User: Which surface of the target does this antibody Fv cover? The target is the omega subunit of bacterial DNA-directed RNA polymerase.
Target sequence: MQRTEEIAAKALNAVDNDRYKLALLVAKRAEALAEGATPLITLSNPKMKFTDIALREIAAGKVVLEALIESNR
Starting design: VH: EVQLVESGGGLVQPGGSLRLSCAASGFTIRSSEIHWVRQAPGKGLEWVAYIYAKTDWSSYADSVKGRFTISADTSKNTAYLQMNSLRAEDTAVYYCARNLGIRFTGNRIIDERFFSYWGQGTLVTVSS VL: DIQMTQSPSSLSASVGDRVTITCRASQSINNNVAWYQQKPGKAPKLLIYSASTLQSGVPSRFSGSRSGTDFTLTISSLQPEDFATYYCQQDSSIPWTFGQGTKVEIK

Structure prediction before any mutation:
Amino acid sequence: MQRTEEIAAKALNAVDNDRYKLALLVAKRAEALAEGATPLITLSNPKMKFTDIALREIAAGKVVLEALIESNR
Amino acid sequence: EVQLVESGGGLVQPGGSLRLSCAASGFTIRSSEIHWVRQAPGKGLEWVAYIYAKTDWSSYADSVKGRFTISADTSKNTAYLQMNSLRAEDTAVYYCARNLGIRFTGNRIIDERFFSYWGQGTLVTVSS
Amino acid sequence: DIQMTQSPSSLSASVGDRVTITCRASQSINNNVAWYQQKPGKAPKLLIYSASTLQSGVPSRFSGSRSGTDFTLTISSLQPEDFATYYCQQDSSIPWTFGQGTKVEIK
Repeated sequence: MQRTEEIAAKALNAVDNDRYKLALLVAKRAEALAEGATPLITLSNPKMKFTDIALREIAAGKVVLEALIESNR
Repeated sequence: EVQLVESGGGLVQPGGSLRLSCAASGFTIRSSEIHWVRQAPGKGLEWVAYIYAKTDWSSYADSVKGRFTISADTSKNTAYLQMNSLRAEDTAVYYCARNLGIRFTGNRIIDERFFSYWGQGTLVTVSS
Repeated sequence: DIQMTQSPSSLSASVGDRVTITCRASQSINNNVAWYQQKPGKAPKLLIYSASTLQSGVPSRFSGSRSGTDFTLTISSLQPEDFATYYCQQDSSIPWTFGQGTKVEIK
């Protein structure tokens, strides 16, 4: 179960179906990967885009967006 | 307090099956990775499998792929390891352990990819 | 897979000795190393994560360091409760892999 559409659905589930949170977390993690962070999953394709890597990491539970519970600071 | 308790170990013949349980308390397994790590008698530690219950994502070591199935029941806060086609080399103490991954907050990044909590282990002996 | 080569496999030491245990990773893993202590019949206990960060509740005589792909666990003054087996572990990528362990015995 590693088709792209299944991965995207799992990643969306990981953020409780909040598309804004998913987009934010993917962007933050993809930026870290671009700056040299080590992927937290086994890559099936060494040329995977950073956003695709991030999406799989989120689906796998390796990268999580904590609730931003603190009000407006 | 965070606690993990394994159960279900025992003596089984080669080719047999056994199901291990990892009951968690003090946290919900939905937001954690639950891993199984085994240790053959007198040997070192070997990672076996994990599950992230929130997305039903699992991964396995090559040595057990196709024979072991990891699952979770979030309503019982329990993870399971179904072990089929058991071999003598599967004889080990099986530990469950928790991993939280990398967490992003509004103002910090928390890296908890290590195993800070382990159960006591349950012994599986595969012998005729 | 990332191999963790741990040395020595065992050592004998006296209370008060400085003990050094090393692990070498087969490739670059940044600071993604954890160290565990295991006593007979017990589960492993986390001592050090991120190569050098001391886990809460672990005595300050334990420390970790990194030089390239070489990682070191140091016990500055060995205590009676420190006689155990120690494992390094890489947490950079699956499959998670452990060093083979170092048994620290009383001299």

Expert: It covers a short target strand around V63 and V64, the neighboring helices, and the loop around L40. Heavy CDR3 pairs with the strand, heavy CDR2 rests near K10 and A60, and the light chain meets the loop. Numbering is sequential along each chain. All structures and outcomes here are computed, so real binding may differ.

User: What happens with heavy E33->S, W57->L and G101->Y?

Expert: Computed binding goes down sharply, and the model cannot place the antibody reliably. Heavy E33 has a salt bridge to target K62 that serine cannot make, and leucine is smaller than heavy W57, which covers target I7, K10, A59 and A60. Any of the changes could be responsible.

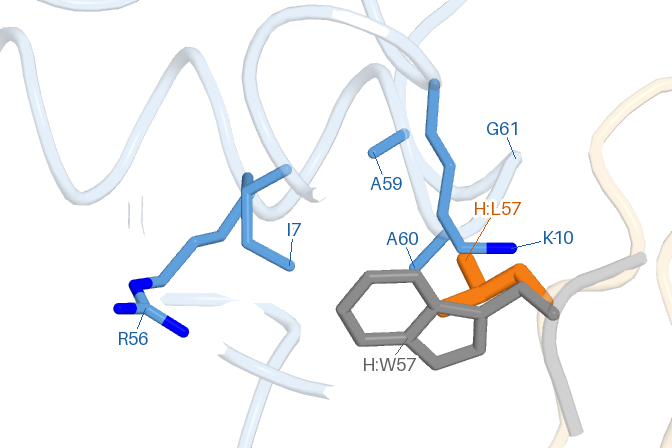
Heavy W57->L overlaid on the earlier pose near target I7, K10 and A60, with the old side chain gray, the new one orange and target residues blue. Each close-up shows one of several predicted models, with close polar atoms joined by dashes; a bond that most other predictions lack is treated as absent in the text.

User: And heavy G101->F with light N32->T?

Expert: The pair is predicted to be strongly deleterious, with no dependable pose. The original residues only graze the target, heavy G101 at K62 and light N32 at T38. A ring replacing glycine may crowd the strand pairing next door.

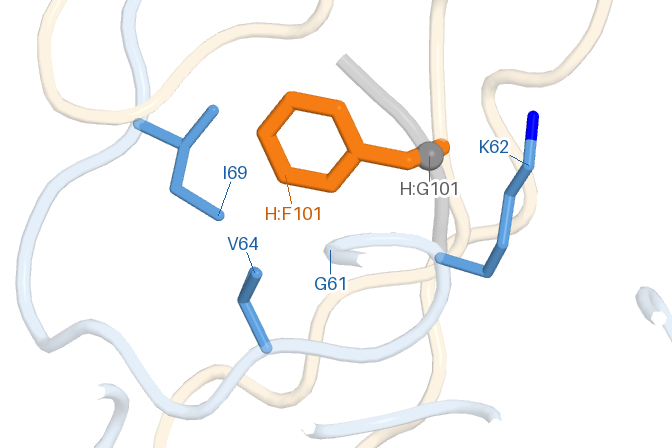
Heavy G101->F beside target G61, K62 and V64.

User: What about heavy Y52->P, L100->F and G101->Q?

Expert: This design comes out far behind in the prediction, its placement uncertain. Heavy Y52 lies against target A60 and G61, and proline could both lose that contact and distort CDR2. The other changes add bulk where CDR3 skims the target.

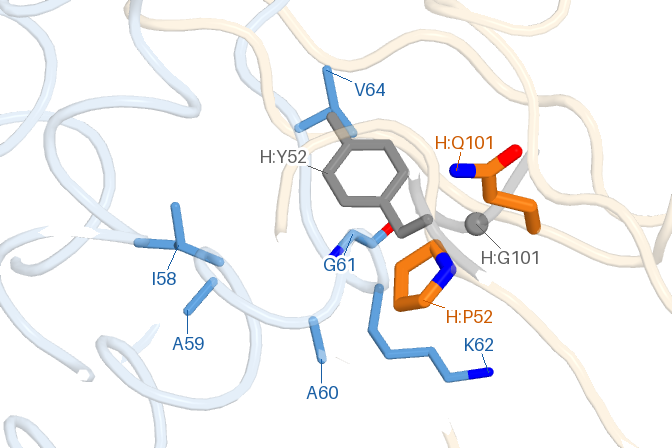
Heavy Y52->P and G101->Q overlaid on the earlier pose near target A60, G61 and K62.

User: How do heavy D56->Q and W57->E fare with light N32->S?

Expert: The model finds them much less likely to bind and settles on no trustworthy pose. Heavy D56 bonds to target K10 through its backbone, which glutamine could also do. Replacing the broad tryptophan ring with a charge on a largely nonpolar patch seems the likelier cost.

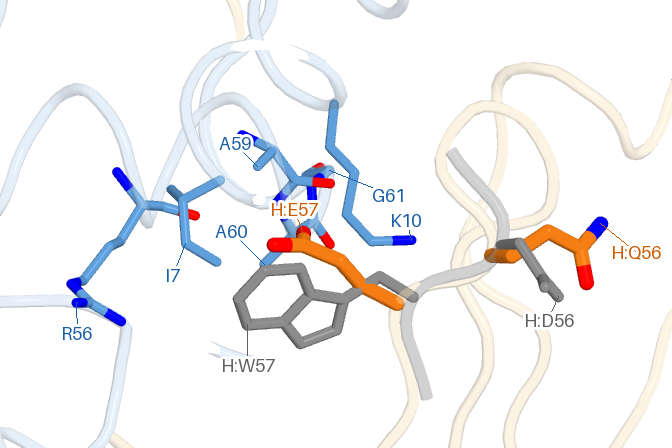
Heavy W57->E and D56->Q overlaid on the earlier pose near target I7, K10 and A59.

User: Next, heavy D56->S and R103->G?

Expert: A far weaker binder is expected, with no clear docking position. Glycine gives up the salt bridge from heavy R103 to target E66 and may loosen CDR3, though the serine's share is unknown.

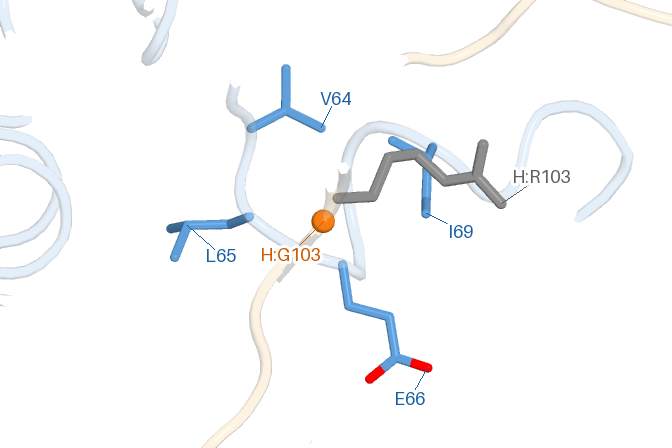
Heavy R103->G near target V64 and E66.

User: What do heavy F104->Y and R113->N do with light S92->A?

Expert: Computed binding goes up substantially, making this the current lead. Heavy Y104 keeps phenylalanine's place among target L25, K28, R29 and V63, along with its backbone bonds to V64 and E66. It adds a hydrogen bond to R29, which suits a hydroxyl-bearing ring. Heavy N113 trades arginine's contact with target L40 for a hydrogen bond to K62, while light A92 touches the target as lightly as serine.

Elsewhere, light N32 bonds to target T38, light W96 replaces heavy Y50 against K62, and heavy T105 leaves E66. The new polar contacts plausibly help, but no single change can be credited.

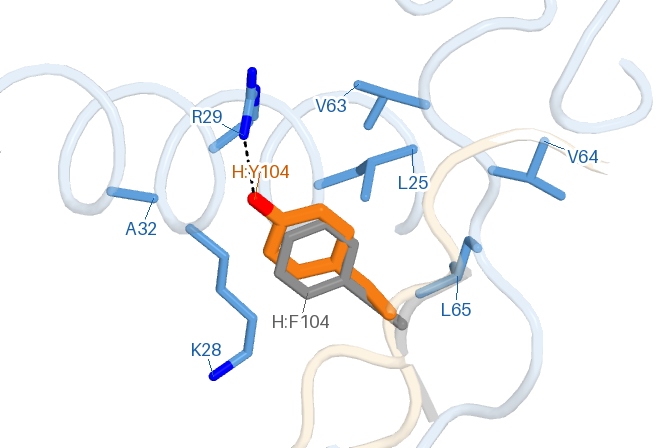
Heavy F104->Y among target L25, K28, R29 and V63.

User: On that lead, what about heavy Y52->V and N99->E?

Expert: They come out far behind in the prediction, without a reliable pose. Valine lacks tyrosine's reach over target A60 and G61. Heavy N99 only brushes target K62, and putting an opposite charge there does not rescue the design.

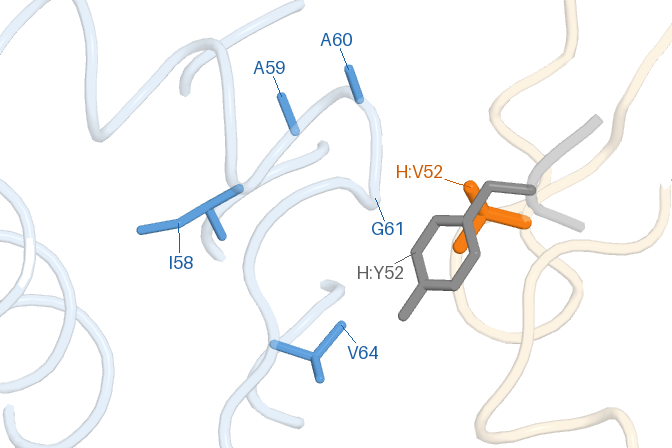
Heavy Y52->V near target A60 and G61.

User: And heavy Y52->N, T55->Y and R103->N?

Expert: These are predicted to be highly deleterious. The antibody adopts a different pose in which none of these residues holds a lasting target contact. Gone are the ring against target A60, the salt bridge to E66, and heavy T55's hydrogen bonds to K10 and A59. Tyrosine may be too large for threonine's niche.

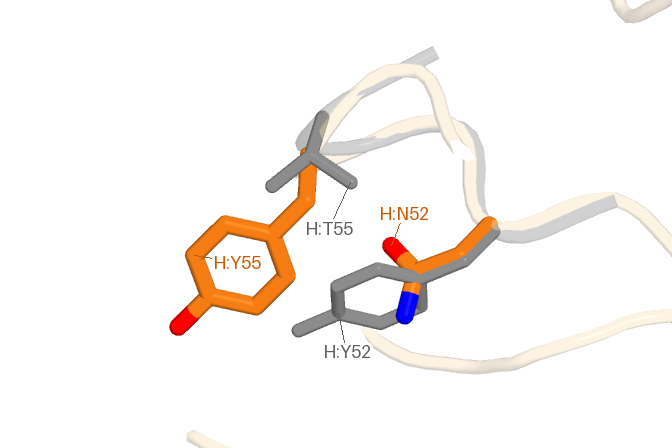
Heavy T55->Y and Y52->N, with the old binder overlaid on the new pose and no target residue close enough to draw.

User: How about heavy K54->L and L100->D with light N30->L?

Expert: Computed binding drops steeply. Heavy L54 still meets target A14 and gains a backbone bond to N13, but loses lysine's salt bridge to D16 and hydrogen bond to A14. Light L30 cannot replace asparagine's bonds to target G36 and T38, and light N32 also releases T38. Heavy D100 loses a faint contact with target V64, and heavy W57 leaves K10. The lost polar pairings probably matter.

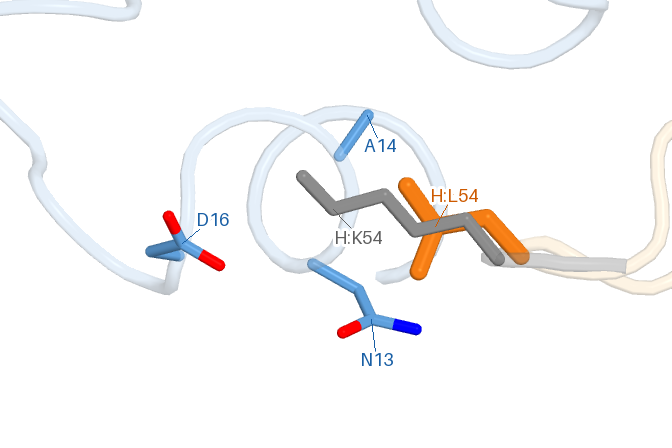
Heavy K54->L near target N13, A14 and D16.

User: What follows from heavy G106->R and light I94->D?

Expert: This design is expected to be a stronger binder and becomes the current lead. Light D94 keeps the backbone bond to target T42 and adds another hydrogen bond to it, which isoleucine's side chain cannot offer. Light S93 now rests on target I41, and heavy T105 returns to E66. Heavy R106 replaces a glycine with little contact and sits near the like-charged target R73, so its contacts do not explain the gain.

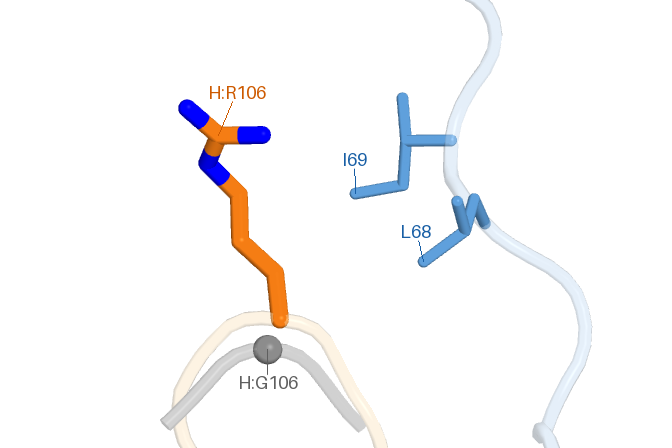
Heavy G106->R near target L68 and I69.

User: Then heavy N113->V with light N30->S?

Expert: By the model, that is much less likely to bind. Valine loses the hydrogen bond to target K62 and merely skims L40. Serine seems too short to keep asparagine's bonds to target G36 and T38. Heavy Y50 regains contact with K62, but heavy R103 leaves target V64.

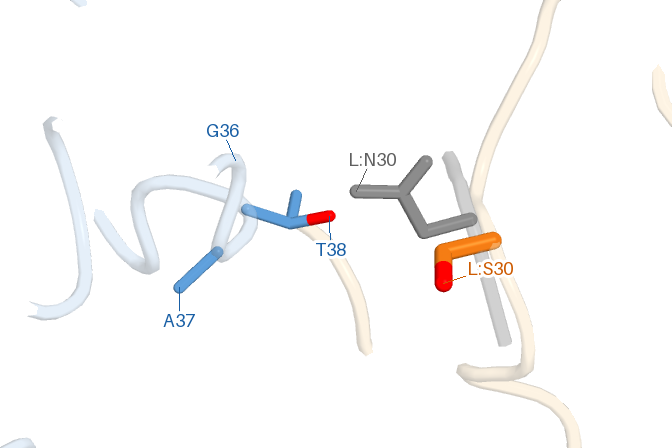
Light N30->S beside target G36, A37 and T38.

User: What about heavy E112->L with light N32->L and S93->Q?

Expert: The combination is predicted to be neutral, so the lead stays. Light L32 swaps a hydrogen bond to target T38 for nonpolar contact, while light Q93 stays against I41 and reaches the backbone of P39. These effects may offset each other. Heavy position 112 has no persistent target contact either way.

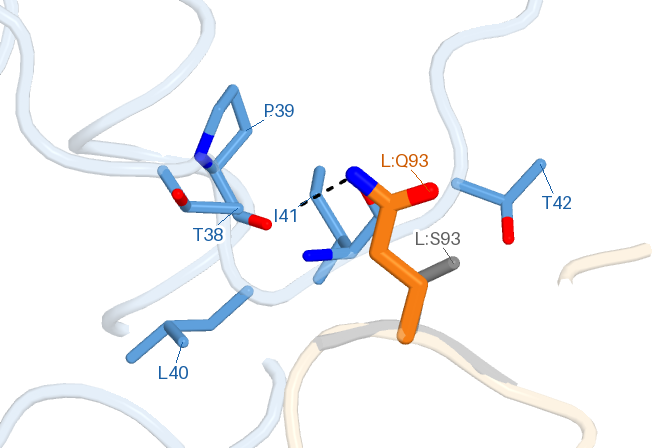
Light S93->Q near target P39, L40 and I41.

User: And heavy E33->L with light D91->N?

Expert: They come out about level in the prediction and are not carried forward. Heavy L33 lies against target G61 and K62 without the salt bridge, but light D94 forms one with K62, perhaps compensating. In turn, D94 loses its extra bond to target T42, heavy N113 releases K62, and light S93 leaves I41. Light position 91 still just brushes target L40.

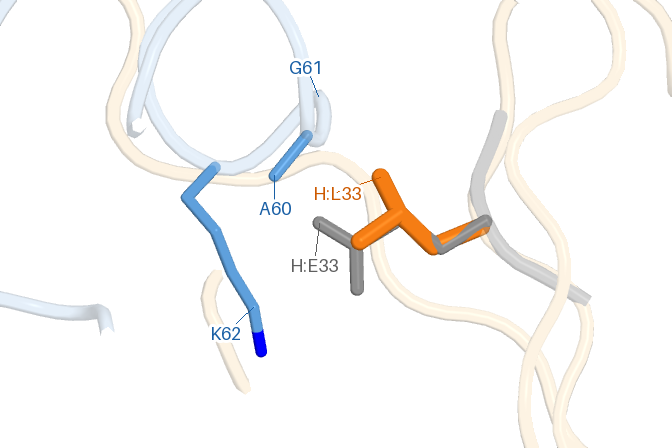
Heavy E33->L beside target A60, G61 and K62.

User: How do heavy T55->S, L100->G and R103->K compare?

Expert: Computed binding goes down. Serine keeps the bond to target A59 but loses the bond to K10 and the close fit against N13, A14 and A59, suggesting threonine's methyl is useful. Lysine stays against target V64 and E66 without arginine's salt bridge, and heavy position 100 still grazes V64. A salt bridge gained between heavy R30 and target D16 is not enough.

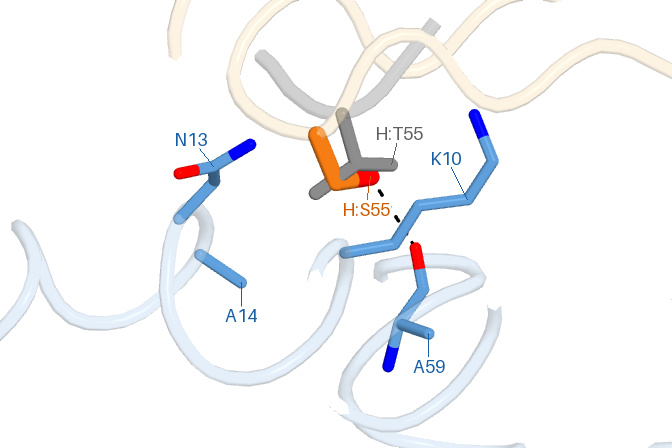
Heavy T55->S among target K10, N13, A14 and A59.

User: What about heavy G101->L with light D91->H?

Expert: A much weaker binder is expected, with no convincing pose. Heavy G101 passes close to target G61 and K62, and light D91 skims L40. Every design enlarging G101 fares badly, suggesting little room there, although each carries other changes.

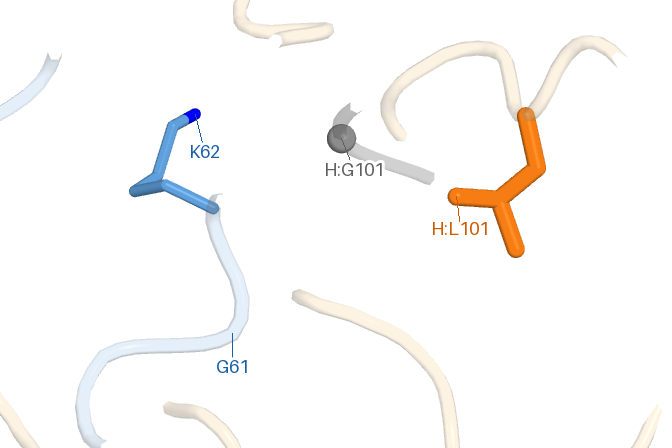
Heavy G101->L overlaid on the earlier pose beside target G61 and K62.

User: Which design is best overall?

Expert: The one carrying heavy F104->Y, G106->R and R113->N with light S92->A and I94->D. It comes out far ahead of the start in the prediction, with a confidently modelled interface.
Final design: VH: EVQLVESGGGLVQPGGSLRLSCAASGFTIRSSEIHWVRQAPGKGLEWVAYIYAKTDWSSYADSVKGRFTISADTSKNTAYLQMNSLRAEDTAVYYCARNLGIRYTRNRIIDENFFSYWGQGTLVTVSS VL: DIQMTQSPSSLSASVGDRVTITCRASQSINNNVAWYQQKPGKAPKLLIYSASTLQSGVPSRFSGSRSGTDFTLTISSLQPEDFATYYCQQDASDPWTFGQGTKVEIK

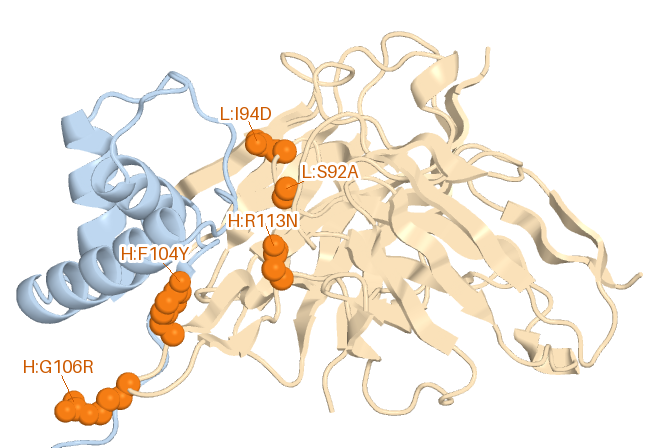
The whole final complex, target pale blue and binder pale orange, with side chains that differ from the start as orange spheres.

User: So what does this target want from a binder?

Expert: The predictions favor heavy I102 and Y104 pairing their backbones with the target's K62 to E66 stretch, with the tyrosine reaching R29 and arginine at heavy 103 meeting E66. In heavy CDR2, they favor aromatics at 52 and 57 over target A60, threonine at 55, and lysine at 54 facing D16. Target K62 suits a nearby acid, such as heavy E33, and a polar partner like heavy N113. The G36 to T42 loop suits hydrogen-bonding side chains like light N30 and D94, while light 32 can tolerate leucine.

They argue against enlarging heavy G101, shrinking the CDR2 aromatics, or removing polar contacts without replacement. Since the changes come in groups, each preference remains an inference.